Reading a minibinder interface one side chain at a time

An arginine stands on a strand of our target, offering a positive charge in a site built mostly from loops. The target is the anaerobic ribonucleoside-triphosphate reductase-activating protein from Peptoniphilus, possibly just one domain of it, and the binder is a helical miniprotein of 72 residues. All structures and binding outcomes here are computer predictions, not measurements.

Target sequence: MYGHYAQIRPLDVANGKGIRVSVFVTGCSRGCKNCFNEIYQDPTYGDQWTEETTEELISYLDRPEVAGLTLLGGEPMENTWLADVLDEVQKKVDKPVWIYSGYTFEEILKDPDKKKLLAKCHVLVDGPFIEEQKNLKIAFRGSENQRILHVQRSLREGRPQWLEEYK

Starting binder sequence: MTKKEMAVELIKSAFEYAVIYEKMAYGEVSDEKLEELRKLAEELIEVVFKALDNGVSLTDIKEFLRKRFGLN

Predicted starting complex, target first:
């Protein structure tokens, strides 16, 4: 069963390499104290994802100016129905998928449904935002604890492997 | 969507993240700063349209916008 999403940004300057299509899903049980994201914690907020939403997403991704797809918003790893969406997208479009999660790679590996979703992605930005480690100058992250991981190499080796360009 | 329309969407995206970055850095965005960012977004429309007319790619425009809005 598909969940909800707050928005799809069809041309995004942030949240990954190149011009992204960004999907902001809703729902997060982690209780992060970020005031402007609190509405995204409600898993019923936003619109219901449907097969028509997947077709719309594919049409955005199929444009030559778009470098790839980014999954973020609330918590994508609590929306593991996204694995089915990625299966449909990847039948039609061969572009890299970035995924943001407040769960670490190590935590994701412990949950079979989260691991299944992760395996369909190319880059993981993991770790919760930590105010005491805030650093808005590092690429694609908000705090120094967060990592940019090469997903397939990390899964193969069973441990976090940085995407080299962002070490 | 035309390339000029795409460039406007990129400007909107950059503006929105600049506001978010300001809030993350200082806890809020002042009316003065918000007006400064709005004026920058408006001024950049003609700049990016001219760049597109001269064959600049949307990817280069995205990187230019990130620099002008301080999104590093």
């Amino acid at each position: 069963m598909y969940g909800h999403y707050a928005q799809i940004r069809p041309l995004d300057v942030a949240n990954g390499k190149g011009i992204r299509v960004s999907v902001f899903v809703t729902g997060c049980s982690r209780g992060c104290k970020n005031c402007f994201n609190e509405i995204y914690q409600d898993p019923t907020y936003g619109d219901q994802w449907t097969e028509e939403t997947t077709e719309e997403l594919i049409s955005y991704l199929d444009r030559p100016e778009v470098a790839g797809l980014t999954l973020l918003g609330g918590e994508p790893m609590e929306n593991t129905w996204l694995a089915d969406v990625l299966d449909e997208v990847q039948k039609k479009v061969d572009k890299p998928v970035w995924i943001y999660s407040g769960y670490t790679f190590e935590e994701i590996l412990k949950d079979p449904d989260k691991k299944k979703l992760l395996a369909k992605c190319h880059v993981l930005v993991d770790g919760p935002f930590i105010e005491e480690q805030k650093n808005l100058k590092i690429a694609f992250r908000g705090s120094e604890n967060q990592r940019i991981l090469h997903v397939q190499r990390s899964l193969r080796e069973g441990r976090p492997q940085w995407l080299e360009e962002y070490k | 969507m035309t390339k000029k329309e795409m460039a406007v969407e990129l400007i909107k995206s950059a503006f929105e993240y600049a506001v978010i970055y300001e809030k993350m850095a200082y806890g809020e965005v002042s009316d003065e700063k918000l007006e400064e960012l709005r004026k920058l977004a408006e001024e950049l429309i003609e700049v990016v349209f001219k760049a597109l007319d001269n064959g600049v790619s949307l990817t280069d425009i995205k990187e230019f916008l990130r620099k002008r809005f301080g999104l590093n």

That arginine is the target's Arg9. It is followed by a loop carrying Leu11, Asp12, Val13 and Ile19, while the target's Glu65, Phe36, Phe129 and Leu136 lie in other loops. The binder meets this surface mainly with its first and third helices. Each mutant is made from the working design, the best sequence so far, and compared with it.

Putting serine in place of the binder's Lys3 should make binding weaker. The lysine, near the start of the first helix, only grazes the target's Glu65, and serine keeps no steady contact. Opposite charges attract without touching closely, so the lysine may contribute more than its faint contact suggests. Lys3 stays.

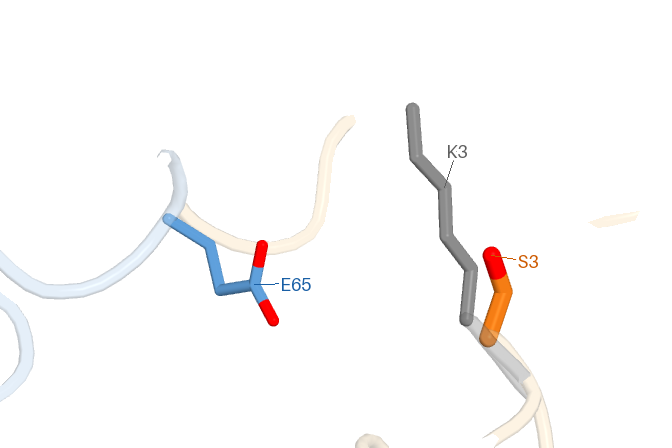
Serine in place of Lys3 near the target's Glu65, with the old side chain gray, the new one orange and target residues blue, as in all the close-ups. In every panel, a dashed line is a polar contact in that particular model; the text follows the consensus of the predictions, so the two can differ.

With glutamate in place of Ile20, also on the first helix, the prediction is that the binder holds the target better. Isoleucine rests against the target's Phe36, whereas glutamate forms a salt bridge with Arg9. Other binder residues adjust too: Ser13 settles against the target's Asp12, Tyr21 meets Leu136, and Tyr17 loses its hydrogen bonds to Asp12 and Asn15. With so much shifting, we cannot assign the gain to the salt bridge alone. Glu20 enters the working design.

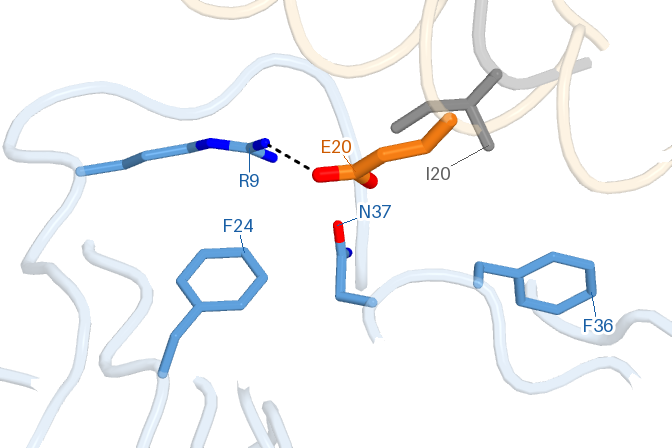
Glutamate in place of Ile20, with the target's Arg9, Phe24, Phe36 and Asn37.

For leucine in place of Met24, further along that helix, affinity probably sinks below that of the working design. Both residues lie against the target's Phe36, Phe129 and Leu136, and both make a backbone hydrogen bond with Lys134, so the contacts do not explain the loss. Perhaps the flexible, unbranched methionine fits this hydrophobic patch more snugly. We keep it.

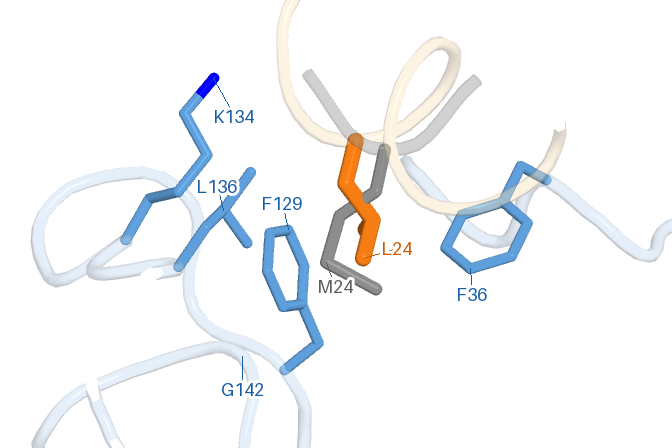
Leucine in place of Met24, with the target's Phe36, Phe129, Lys134, Leu136 and Gly142.

When introduced into this binder, asparagine in place of Met24 is predicted to impair binding severely. The mutant has no reliable bound arrangement from which to read contacts. A short polar amide is presumably a poor substitute for a long nonpolar chain among the target's two phenylalanines and leucine, and the mutation is dropped.

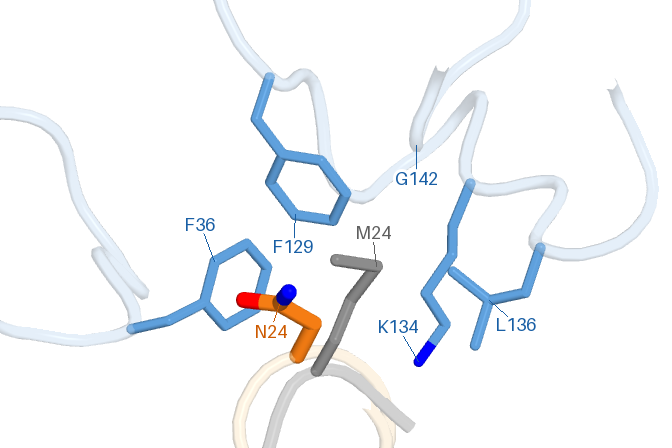
Asparagine in place of Met24, laid onto the earlier design's pose, with the target's Phe36, Phe129, Lys134, Leu136 and Gly142.

Putting lysine in place of Met6 should make binding much weaker. This methionine, early in the first helix, lies against the target's Leu11 and Glu65. Lysine might seem a natural partner for the glutamate, yet the mutant cannot be placed on the target with confidence. A plausible reading is that nonpolar contact with Leu11 matters more here than a possible charge pair. Met6 remains.

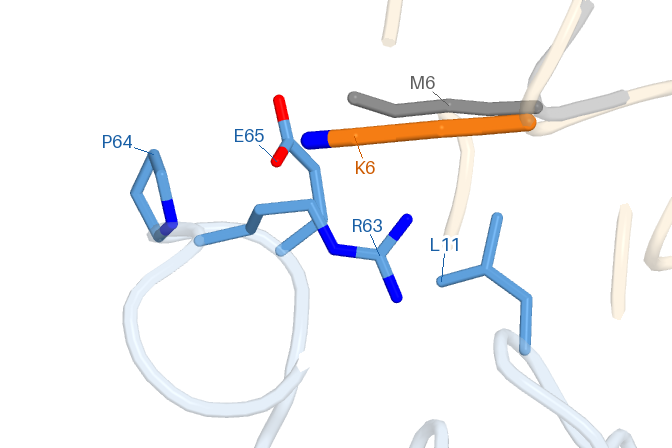
Lysine in place of Met6, laid onto the earlier design's pose, with the target's Leu11, Arg63, Pro64 and Glu65.

With leucine in place of Asn72, in the binder's terminal loop, the prediction is poorer binding. Asparagine hydrogen-bonds to the backbone of the target's Leu136 and Ile138, while leucine merely leans on Lys137. Exposed backbone offers polar groups that a hydrocarbon side chain cannot pair with, which probably accounts for the loss. We retain the asparagine.

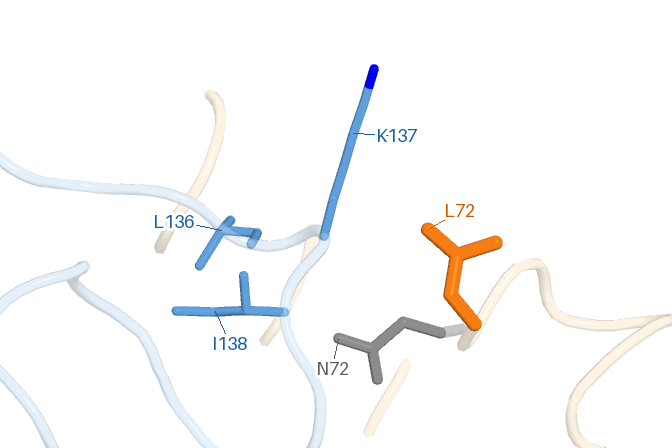
Leucine in place of Asn72, with the target's Leu136, Lys137 and Ile138.

For aspartate in place of Glu20, predicted affinity stays about level with the working design. Aspartate keeps the charge but is one methylene shorter, and the salt bridge with the target's Arg9 gives way to no steady contact. Since losing the bridge costs so little, it is unlikely to be the whole reason glutamate improves on isoleucine. Glu20 stays.

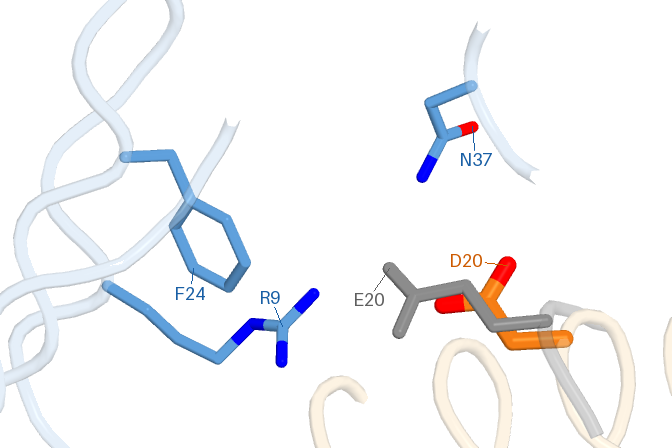
Aspartate in place of Glu20, with the target's Arg9, Phe24 and Asn37.

Once introduced, alanine in place of Glu16 has little effect on predicted binding. This first-helix glutamate also forms a salt bridge with the target's Arg9, which alanine only brushes. Glu20 may be enough to partner the arginine, and exposed salt bridges often yield little because water solvates the separate charges well. A tie leaves the working design unchanged.

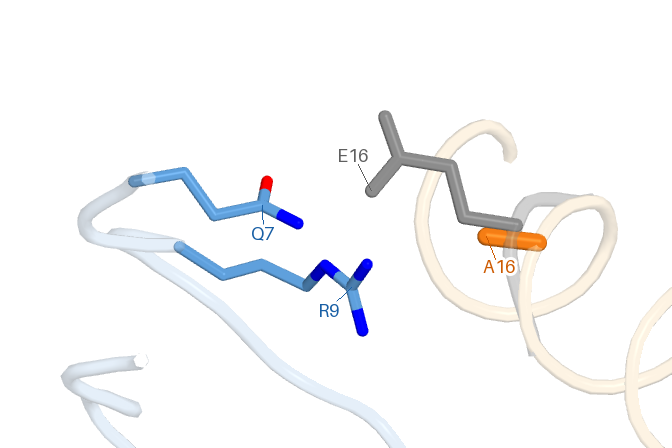
Alanine in place of Glu16, with the target's Gln7 and Arg9.

Putting tyrosine in place of Met6 should weaken binding greatly. Methionine's contacts with the target's Leu11 and Glu65 have no counterpart we can inspect, because no dependable complex emerges. Tyrosine is largely nonpolar, so the trouble may be the shape of its broad, rigid ring. The methionine is kept.

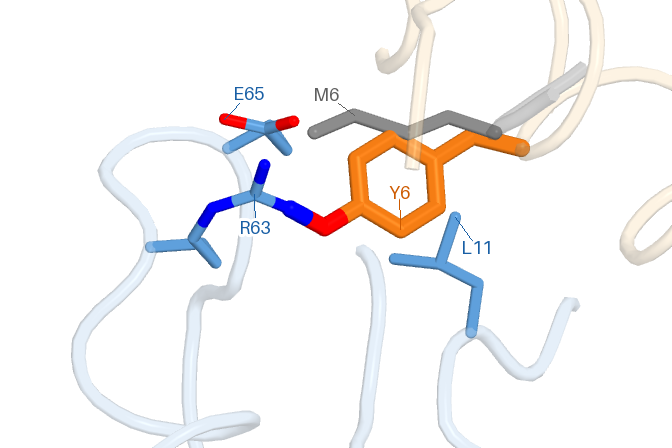
Tyrosine in place of Met6, with the target's Leu11, Arg63 and Glu65.

With phenylalanine in place of Leu58, on the third helix, the binder is expected to hold the target far less well. Either side chain rests on the target's Glu65, and the only change noted is that the binder's Ser13 no longer sits against Asp12. That hardly explains so large a drop, although a bulkier ring could disturb how the helices seat. Leu58 stays.

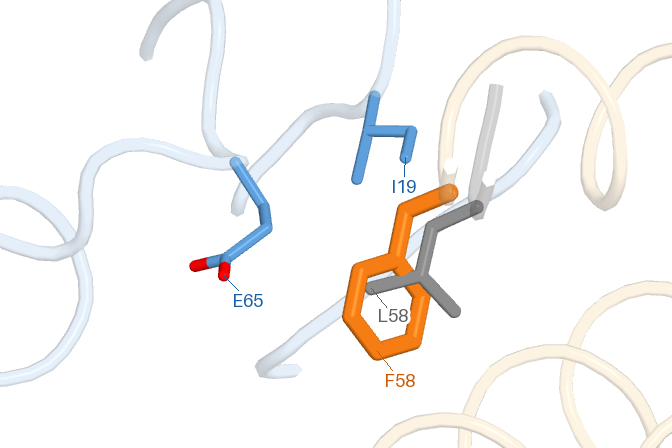
Phenylalanine in place of Leu58, with the target's Ile19 and Glu65.

For glutamate in place of Lys3, affinity probably falls below that of the working design. The lysine's glancing contact with the target's Glu65 disappears, and a like charge now sits nearby. Serine and glutamate both lose ground here, which is consistent with a positive charge being useful. The lysine is retained.

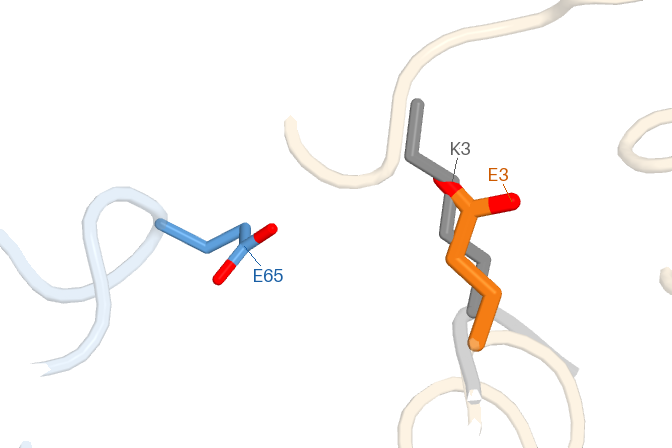
Glutamate in place of Lys3, near the target's Glu65.

When introduced into the first helix, serine in place of Tyr17 is predicted to improve binding. In the working design, the tyrosine lies against the target's Ala14, while serine hydrogen-bonds to Arg9. Meanwhile the binder's Ser13 gives up its hydrogen bond to Asp12 and its packing against Val13. We may infer that a small hydroxyl suits the space beside the arginine better than a large ring does. Ser17 joins Glu20 in the working design.

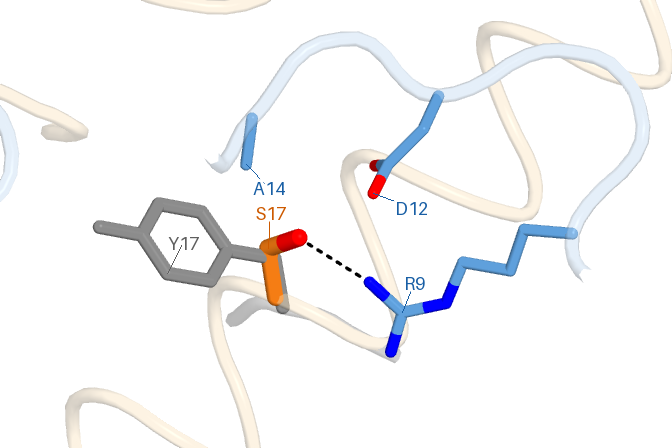
Serine in place of Tyr17, with the target's Arg9, Asp12 and Ala14.

Putting phenylalanine in place of Tyr21 should make binding no different. This first-helix tyrosine rests on the target's Leu136, and without the hydroxyl the ring only skims it. Neither the hydroxyl nor the closer contact appears to count for much. Tyr21 stays.

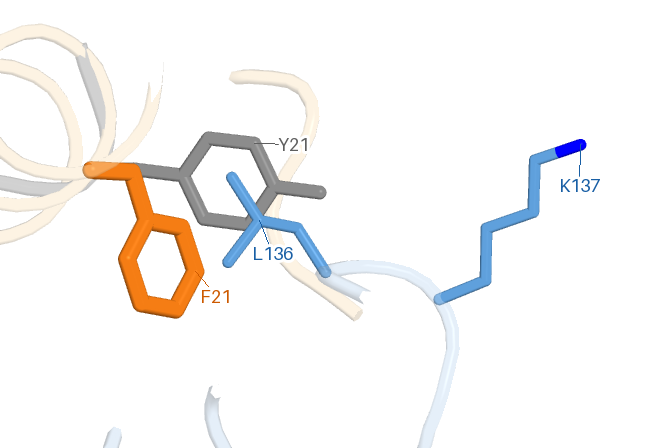
Phenylalanine in place of Tyr21, with the target's Leu136 and Lys137.

With tryptophan in place of Glu20, the prediction is about the same binding. Glutamate at this stage both pairs with the target's Arg9 and touches Phe36. Tryptophan gives up the salt bridge and lies against Phe36 and Asn37, so added surface may offset the lost charge. Given that aspartate also ties, the position seems tolerant, and why isoleucine does worse remains uncertain. We keep glutamate.

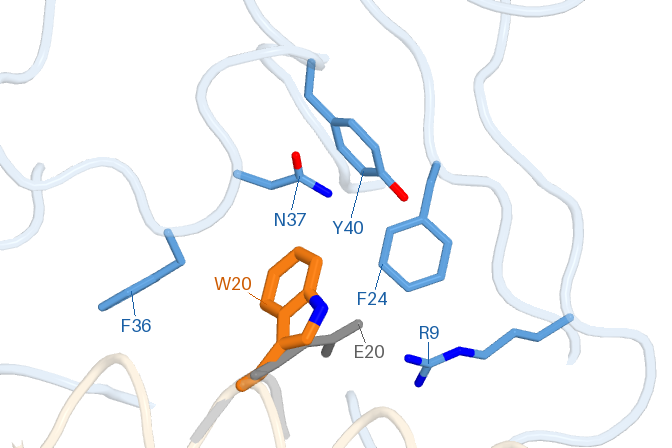
Tryptophan in place of Glu20, with the target's Arg9, Phe24, Phe36, Asn37 and Tyr40.

For asparagine in place of Met24, now with Ser17 present, predicted affinity sinks far below that of the working design. This time there is a complex to examine. Where methionine sits firmly against the target's Phe36, Phe129 and Leu136, asparagine only grazes them, along with Asn34 and Lys134. Elsewhere the binder's Met1, Ser13 and Leu58 gain contacts with Leu11, Asp12 and Ile19 respectively, while its Arg66 stops packing against Val13. The gains apparently cannot pay for an underfilled hydrophobic patch, and Met24 remains.

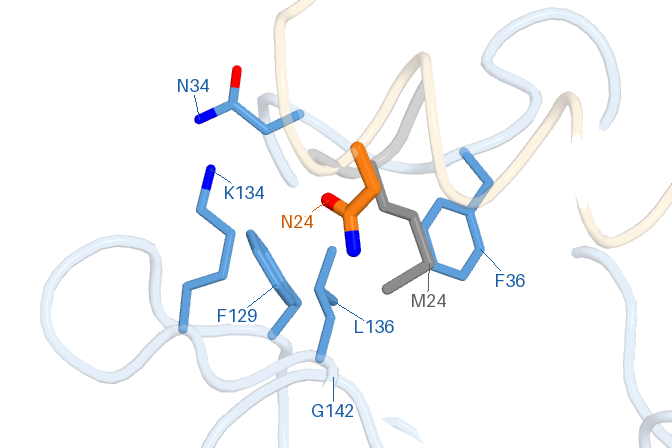
Asparagine in place of Met24, with the target's Asn34, Phe36, Phe129, Lys134, Leu136 and Gly142.

Once introduced, glycine in place of Ser13 is expected to impair binding sharply. From the middle of the first helix, serine nestles against the target's Asp12 and hydrogen-bonds to the backbone of Val13. Glycine has only faint contact with Arg9 and Val13. It removes the hydroxyl and also tends to loosen helices, and either effect could contribute. The serine stays.

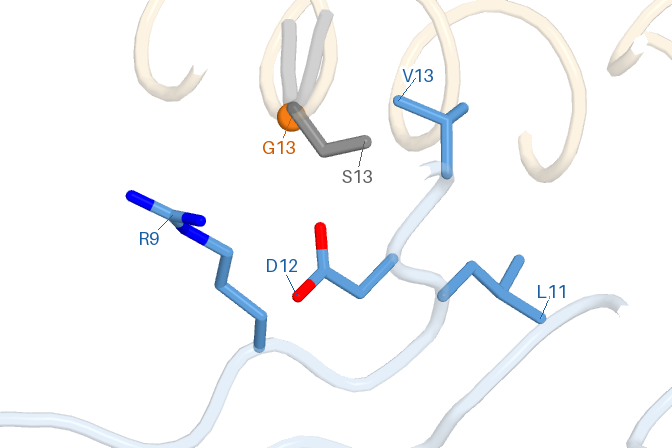
Glycine in place of Ser13, with the target's Arg9, Leu11, Asp12 and Val13.

Putting aspartate in place of Glu9 should make binding much weaker. This first-helix glutamate lies against the target's Leu11, and the mutant yields no trustworthy bound structure. Because the charge is unchanged, the likely causes are the shorter reach of aspartate and its lower preference for helices. A charged residue can be useful for its carbon stem, and we keep Glu9.

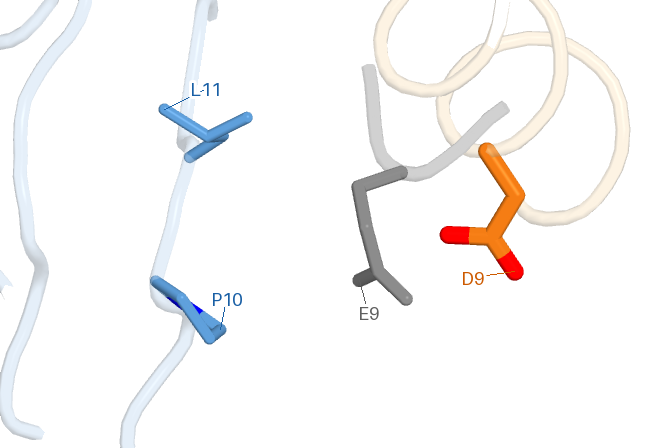
Aspartate in place of Glu9, with the target's Pro10 and Leu11.

With arginine in place of Lys62, on the third helix, the prediction is better binding. In the working design, lysine lies against the target's Val13, Gly18 and Ile19. Arginine preserves that packing and adds hydrogen bonds to the backbone of Val13, Gly16 and Gly18. Its flat guanidinium group can donate in several directions, which plausibly suits a loop lined with carbonyls. The binder's Asn72 also gains a backbone-to-backbone hydrogen bond with the target's Phe140. Arg62 enters the working design.

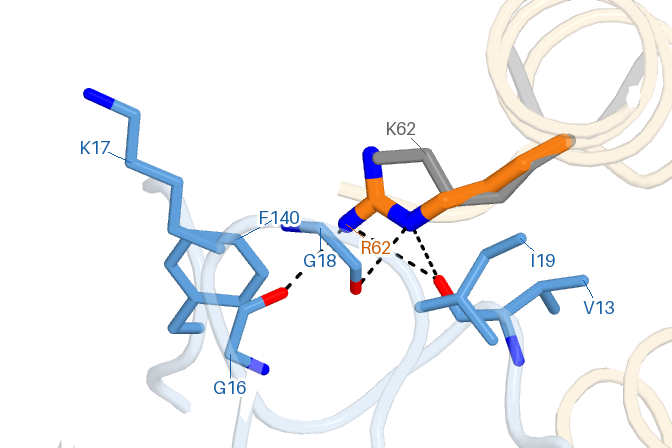
Arginine in place of Lys62, with the target's Val13, Gly16, Lys17, Gly18, Ile19 and Phe140.

For tyrosine in place of Met6, now alongside Ser17 and Arg62, affinity probably drops below that of the working design. The ring touches the target's Leu11 and Glu65 just as methionine does, so the contacts alone give no reason, though a poorer fit remains plausible. The loss is milder than before, perhaps because the rest of the interface now holds better. Met6 stays.

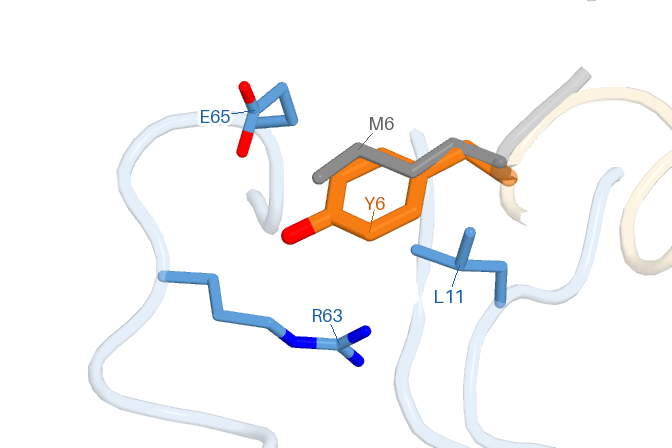
Tyrosine in place of Met6, with the target's Leu11, Arg63 and Glu65.

The best design overall therefore carries serine in place of Tyr17, glutamate in place of Ile20 and arginine in place of Lys62. It is predicted to bind far better than the starting binder, with a confidently modelled interface.

Final binder sequence: MTKKEMAVELIKSAFESAVEYEKMAYGEVSDEKLEELRKLAEELIEVVFKALDNGVSLTDIREFLRKRFGLN

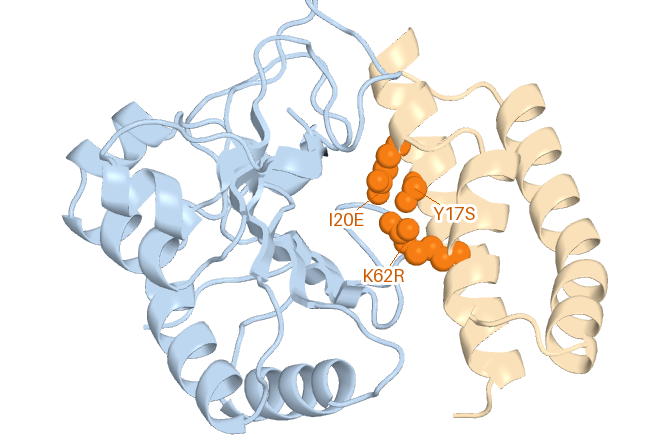
The whole final complex, with the target pale blue, the binder pale orange and the side chains that differ from the start as orange spheres.

What does this target want from a binder? The predictions favor flexible nonpolar side chains at its hydrophobic patches: methionine at binder position 6 against the target's Leu11, and at position 24 against Phe36 and Leu136. Glutamate at 9 and leucine at 58 complete the packing near Leu11 and Glu65. For the target's exposed loop backbone, they favor hydrogen-bonding groups, namely serine at 13, arginine at 62 and asparagine at 72. Beside the target's Arg9, serine is preferred to tyrosine at 17 and glutamate to isoleucine at 20, although neither salt bridge, from 16 or from 20, appears essential on its own. Lysine is favored at 3, near Glu65.

The predictions disfavor aromatic rings at 6 and 58, lysine at 6, asparagine or even leucine at 24, shortened side chains at 9 and 13, leucine at 72 and loss of the positive charge at 3. Positions 16, 20 and 21 seem to leave the most room for variation.